# Side-chain edits in a minibinder against an archaeal KEOPS subunit

The binder covers a surface of its target, an archaeal KEOPS complex subunit, that comprises the amino terminus, an exposed β-strand edge and an adjacent helical face bearing both hydrophobic and charged side chains. The starting design, a 92-residue minibinder, pairs its first strand with that edge.

Target sequence: MKVKEVKAVIELKVPCPEVVFSSINPEIREPPTDRYTGKLKKDKGKVTFEFKAKDLVAFRAAINAYIRWVRSICEIYDIYLKEGLK

Starting design: QVNVPEGVVDITLKLDVEKGRIKKADLTVRFHASEKAAKIVGKLAERILLKYIGASRDQVGDFLTEVAEPAKEAVENSGGDASEVSLKAEAQ

Structure prediction before any mutation:
């Protein structure tokens, strides 16, 4: 079997969906490669990344970038909220 | 809906993020069953679970076993039906 396309829906349950969305959405709209395309959605309590990649290499690039971004933003935001503010 | 064309891998990944860390993951992979597809899906899922989620090797092994069974059965019985495999994992 030859992989022709990888479709992915990555749903993130986060305490701050608006902050995550506004921080990441510009990066999603201008991806580092044209070998995958995606969009970001926000809902109550979650942010969803939907994308298609042309092959496994493109998929790994997309998921690596996206997951690293989300983890970094949520880590900083969670620490900031829990340590010193309402 | 599990209707997946040959050559397409459909992935749904639900992540619970707490304190900037992935606490839990629910991974679902949909693919057109075949021995080659199961191998590809298994390697892809292993990378996601280990590298991005931080799941234990036991959880990864359980998922790979779950991927292999439907693909083998589909090849033996029908040879081309869509398959869906899911796993809930917790980060180490």
């Amino acid at each position: 079997m030859k992989v022709k396309e990888v479709k992915a829906v990555i749903e993130l349950k986060v305490p701050c969906p608006e902050v995550v969305f506004s921080s990441i959405n510009p990066e999603i709209r201008e991806p580092p490669t044209d070998r995958y395309t995606g969009k970001l959605k926000k809902d109550k309590g979650k942010v969803t990344f939907e994308f298609k990649a042309k092959d496994l290499v493109a998929f790994r690039a997309a998921i690596n970038a996206y997951i690293r971004w989300v983890r970094s933003i949520c880590e900083i935001y969670d620490i900031y909220l829990k340590e010193g503010l309402k | 809906q599990v209707n997946v064309p040959e050559g397409v891998v459909d992935i749904t990944l639900k992540l619970d993020v707490e304190k900037g860390r992935i606490k839990k993951a629910d991974l679902t992979v949909r693919f057109h069953a075949s021995e080659k597809a199961a191998k590809i899906v298994g390697k892809l899922a292993e990378r996601i679970l280990l590298k991005y989620i931080g799941a234990s090797r036991d959880q990864v092994g359980d998922f790979l076993t779950e991927v292999a069974e439907p693909a083998k059965e589909a090849v033996e019985n029908s040879g081309g039906d869509a398959s869906e495999v899911s796993l809930k994992a917790e980060a180490q």

All structures and binding outcomes described here are computed rather than measured. Each trial edits the best design so far, called the parent.

## Trial 1: K39R

Lys39, in the binder's first helix, has no stable contact with the target. According to the prediction, K39R makes the binder no better or worse at holding the target, and the parent stays. Arginine also finds no partner, and keeping the positive charge probably explains the tolerance, despite small contact changes elsewhere.

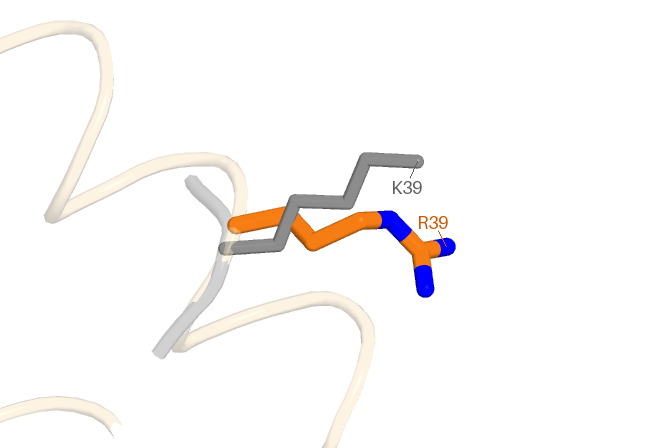
K39R, with the old side chain gray and the new one orange; target residues, blue in other close-ups, are too distant to appear. Only one of the repeated predictions is pictured each time, with dashes for its possible hydrogen bonds; some don't hold up in repeat predictions, and the text doesn't count them.

## Trial 2: I22S

Ile22, in the binder's second strand, rests against target Arg71. With I22S, predicted binding drops sharply, and the edit is rejected. The variant has no reliably modelled placement. Small, polar serine probably cannot replace the hydrocarbon that isoleucine offers to the arginine's stem and to the binder's own fold.

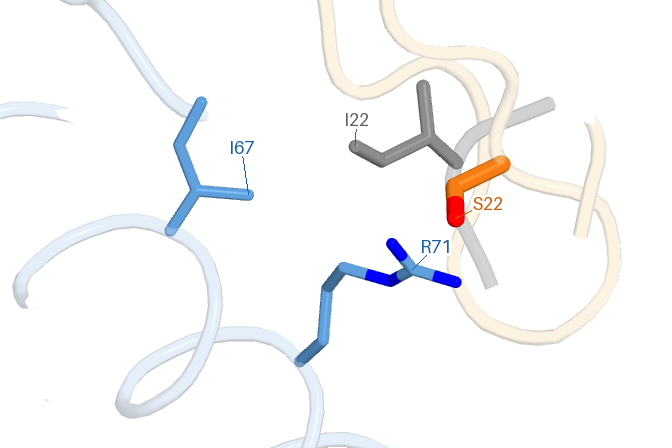
I22S overlaid on the parent's pose, with target Ile67 and Arg71.

## Trial 3: I22D

Consider I22D, which puts aspartate in place of the same isoleucine beside target Arg71. It greatly worsens predicted binding, so Ile22 stays. Although aspartate could in principle pair with arginine, no convincing complex emerges. Both substitutions suggest that this position needs nonpolar bulk.

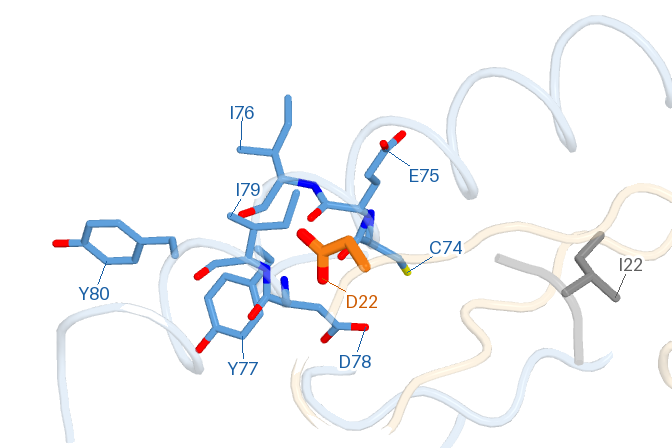
I22D overlaid on the parent's pose, with target residues Cys74 through Tyr80.

## Trial 4: E18R

Glu18, in the binder's first strand, only grazes target Asp78. E18R leaves the predicted hold on the target about the same and is not retained. Arginine brushes target Pro15 and Asp78 without forming a salt bridge, so the seemingly favorable charge reversal may be too peripheral to matter.

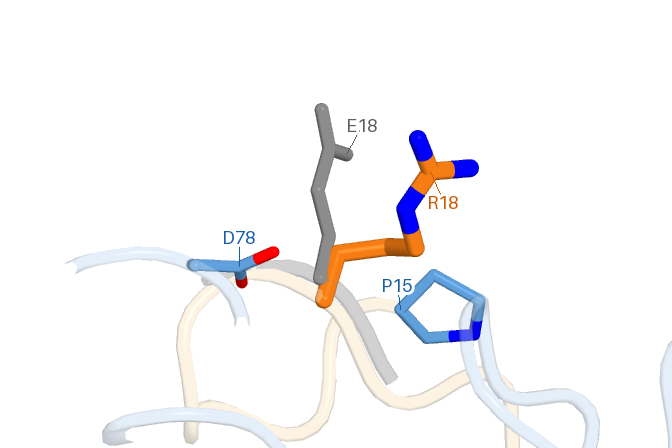
E18R with target Pro15 and Asp78.

## Trial 5: D10S

Asp10, in the binder's pairing strand, makes glancing contact with target Lys7. Computed binding falls steeply with D10S, and the parent is kept. The variant cannot be placed with confidence. Lost attraction to the lysine may contribute, but so slight a contact does not explain so large an effect.

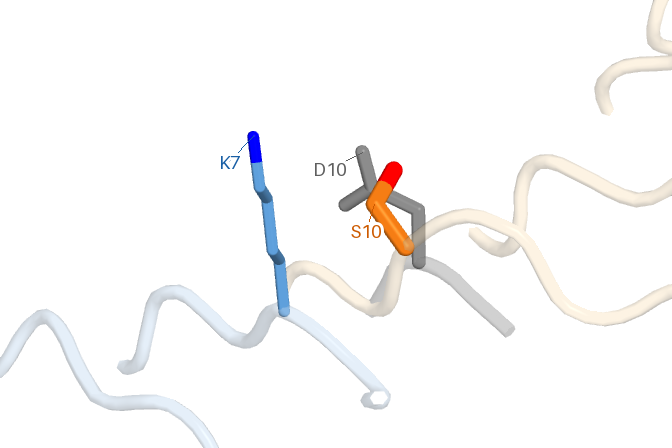
D10S with target Lys7.

## Trial 6: L13E

Binder Leu13 forms backbone hydrogen bonds with target Val9 and Glu11, while its side chain meets Ile10. L13E is expected to weaken binding greatly and is discarded. The model settles on no dependable complex, probably because burying a carboxylate against hydrophobic residues is costly enough to disrupt the strand pairing.

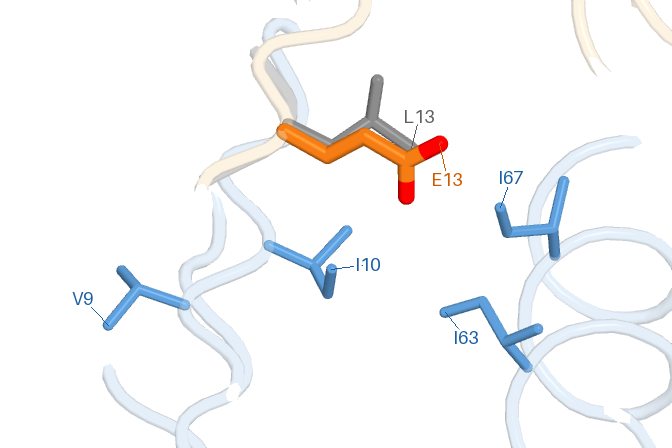
L13E with target Val9, Ile10, Ile63 and Ile67.

## Trial 7: A37W

Ala37, in the binder's first helix, lies against target Met1. According to the prediction, A37W makes the binder far worse at holding the target, so alanine remains. No clear binding mode survives. The large indole ring may simply not fit where a methyl group sits.

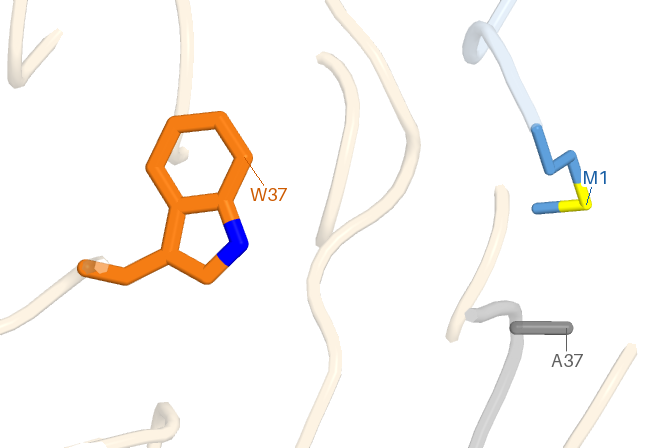
A37W overlaid on the parent's pose, with target Met1.

## Trial 8: E35K

Glu35, also in the binder's first helix, makes no persistent target contact. With E35K, predicted binding goes up, and this variant becomes the parent. Lysine has no steady partner either, so direct contacts do not account for the gain. An effect on overall charge or on the helix itself is possible.

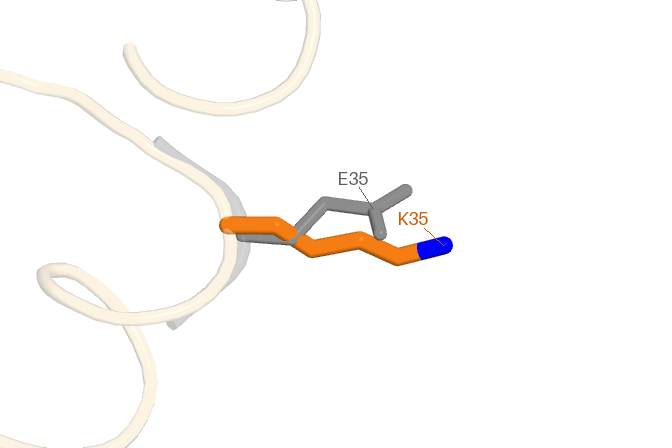
E35K, with no target residue near enough to show.

## Trial 9: G20M

Consider G20M, which adds a side chain to a binder loop where glycine just reaches target Cys74. It improves predicted binding and is carried forward with E35K.

Met20 lies against target Arg71, and the binder shifts on the target. Binder Glu6, Val8 and Arg57 gain contacts with target Met1, Lys7 and Arg71, respectively. Binder Ala37 and Leu44 leave target Met1 and Leu56, and binder Gly7 loses its backbone hydrogen bond to target Glu5. Flexible, nonpolar methionine plausibly suits the arginine's aliphatic stem, although the wider rearrangement may also contribute.

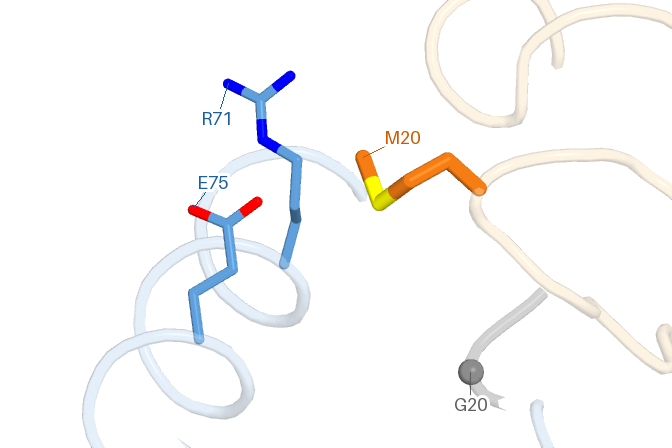
G20M with target Arg71 and Glu75, the earlier binder overlaid on the new pose.

## Trial 10: E76K

In the new parent, Glu76 of the binder's second helix touches target Met1, Lys2 and Val3 and hydrogen-bonds to the Val3 backbone. E76K is predicted to leave the binder much worse at holding the target and is rejected. Lysine makes no lasting contact, the pose shifts, and binder Met20 and Arg57 both lose target Arg71. Lysine cannot accept the backbone hydrogen bond and may be repelled by target Lys2.

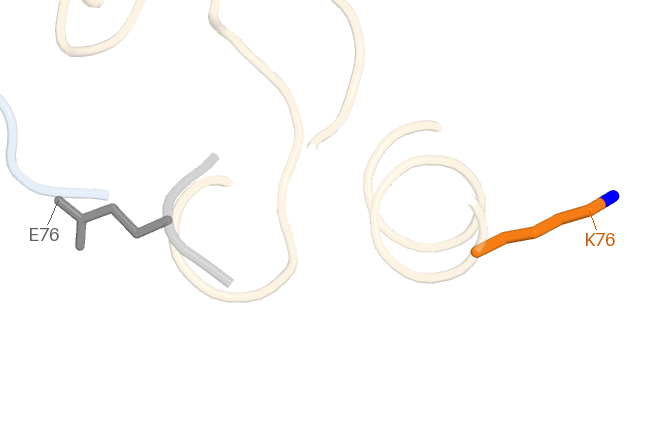
E76K, with the parent overlaid on the new pose and no target residue near enough to show.

## Trial 11: E76I

E76I replaces the same glutamate, beside the target's amino terminus, with a branched hydrocarbon. Predicted binding goes down sharply, and the parent stands. The variant lacks a trustworthy pose. Since isoleucine is neutral, repulsion cannot explain both losses at this position; the missing carboxylate is the likelier common cause.

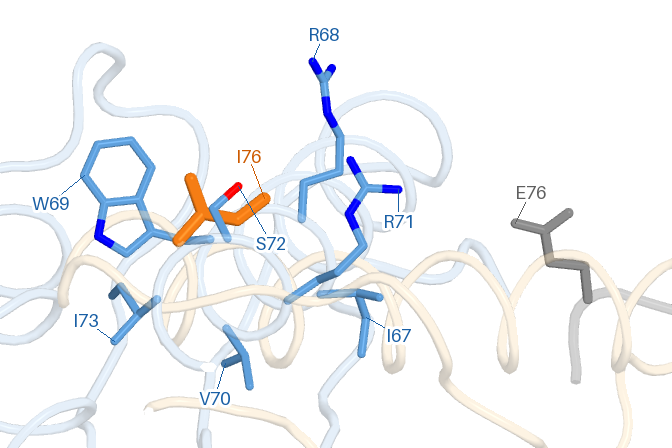
E76I overlaid on the parent's pose, with target residues Ile67 through Ile73.

## Trial 12: L64N

Leu64, in the binder's second helix, sits against target Ile10, Phe59 and Ile63, where strand and helix meet. L64N severely worsens modelled binding and is dropped. No well-defined complex results. Asparagine is near leucine in size, but its amide would probably give up water without finding polar partners on this patch.

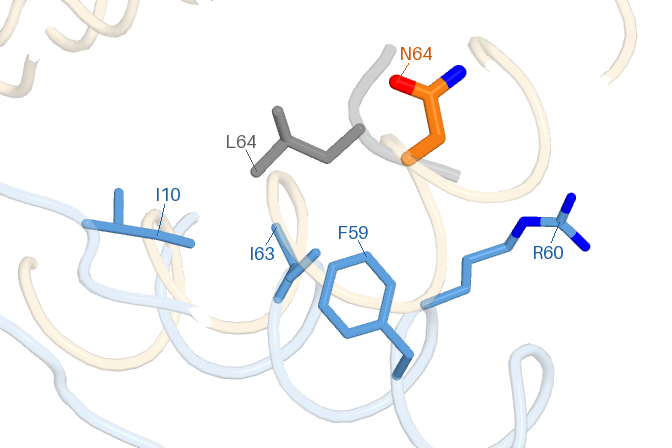
L64N overlaid on the parent's pose, with target Ile10, Phe59, Arg60 and Ile63.

## Trial 13: E76Y

E76Y puts an aromatic ring where binder Glu76 bonds to the backbone of target Val3. By prediction, the binder holds the target far less well, so glutamate stays. The bound arrangement is again uncertain. Tyrosine's hydroxyl apparently cannot stand in for a carboxylate, consistent with the lysine and isoleucine results.

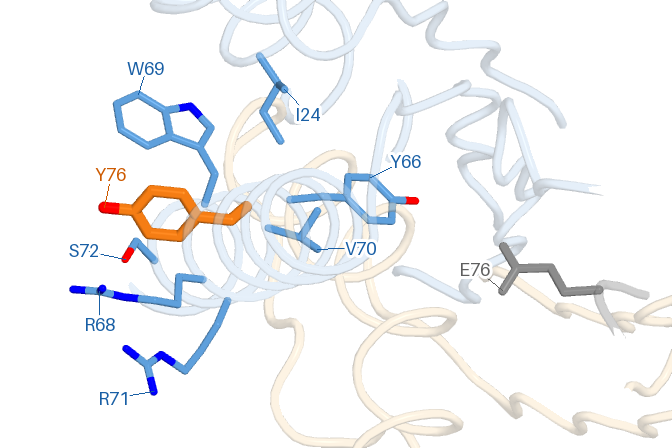
E76Y overlaid on the parent's pose, with target residues including Ile24, Tyr66, Trp69 and Arg71.

## Trial 14: V8Y

Val8, early in the binder's pairing strand, leans on target Lys7. With V8Y, computed binding falls a long way, and the edit is set aside. The model gives no secure placement. Tyrosine may crowd the paired strands where compact, β-branched valine fits.

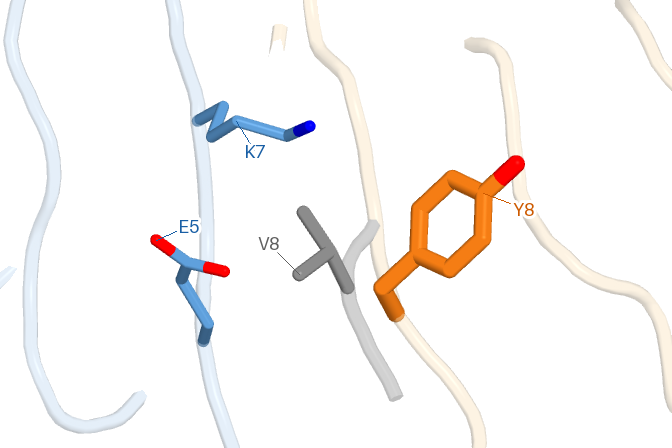
V8Y with target Glu5 and Lys7.

## Trial 15: V9I

Consider V9I, at a binder valine that touches target Val3 and shares backbone hydrogen bonds with Glu5 and Lys7. It leaves predicted binding essentially alone and is not adopted. Isoleucine keeps these contacts, and binder Gly7 regains its bond to target Glu5. The site seems to accommodate an extra carbon without benefiting from it.

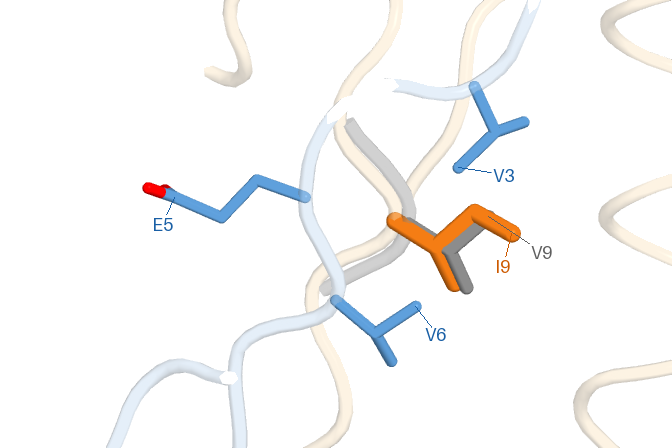
V9I with target Val3, Glu5 and Val6.

## Trial 16: V9K

V9K replaces that valine, next to target Val3, with a long, charged side chain. The prediction is a far poorer hold on the target, and the parent is unchanged. No credible pose is found. Given the tolerance of isoleucine, this position probably needs a hydrophobic residue that favors a strand.

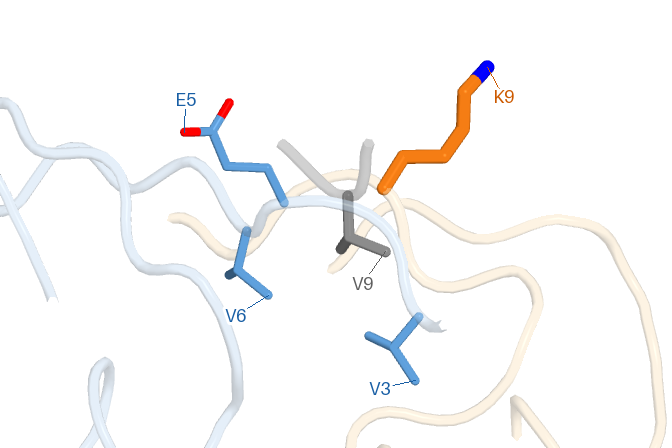
V9K with target Val3, Glu5 and Val6.

## Trial 17: R57L

Arg57, in the binder's second helix, lies against target Arg71. With R57L, predicted binding rises, and the edit is kept. Leucine retains that contact and also reaches target Ile67. Binder Met20 gains target Cys74, binder Val9 gains target Val6, and binder Gly7 recovers its bond to target Glu5, while binder Val8 loses target Lys7. Leucine likely helps by extending hydrophobic packing and removing a positive charge from beside another.

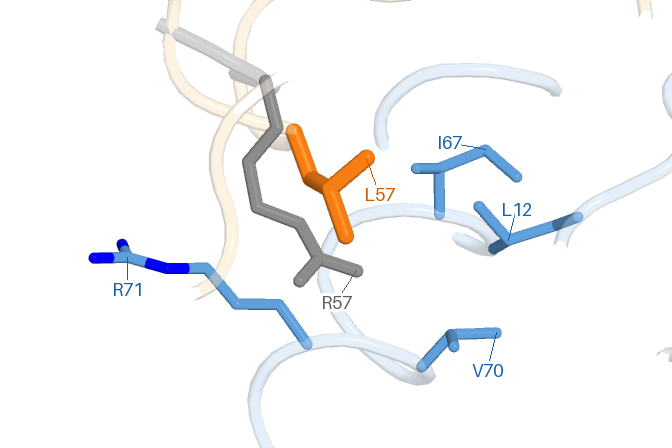
R57L with target Leu12, Ile67, Val70 and Arg71.

## The G20M/E35K/R57L design

The best design carries G20M/E35K/R57L. It is predicted to bind far better than the starting design, and its interface is modelled with confidence.

Final sequence: QVNVPEGVVDITLKLDVEKMRIKKADLTVRFHASKKAAKIVGKLAERILLKYIGASLDQVGDFLTEVAEPAKEAVENSGGDASEVSLKAEAQ

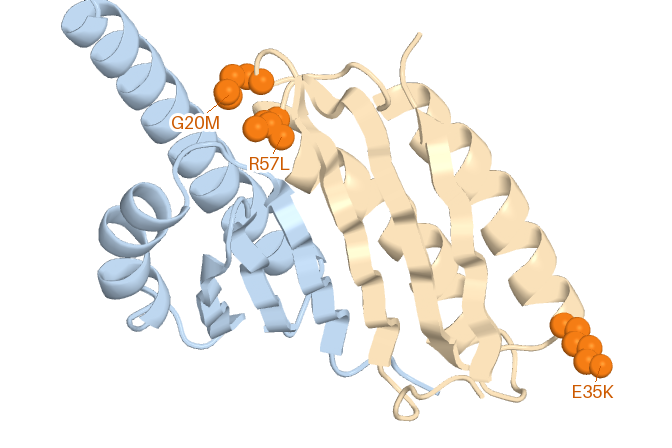
The final complex, with the target pale blue, the binder pale orange and the G20M/E35K/R57L side chains as orange spheres.

## What the target wants from a binder

The predictions favor a strand that pairs with the target's exposed edge through the backbones of binder Gly7, Val9, Ile11, Leu13 and Leu15. Along it, they prefer valine at position 8, valine or isoleucine at 9, aspartate at 10 and leucine at 13.

Beside this strand, the final interface rests on the binder's second helix, where the starting one uses the first. Nonpolar side chains are favored at Leu64, against target Ile10, Phe59 and Ile63, and at Leu57 and the loop residue Met20, around target Arg71. Glutamate is favored at position 76, bonded to the backbone of target Val3. Binder Asp16, Asp58 and Asp62 form modelled salt bridges with target Lys13, Arg71 and Arg60, although no trial tests them. Lysine is preferred at binder position 35 for reasons the contacts do not reveal.

The predictions argue against polar or charged replacements at binder positions 9, 13, 22 and 64, large aromatic rings at 8 and 37, and removal of the carboxylates at 10 and 76.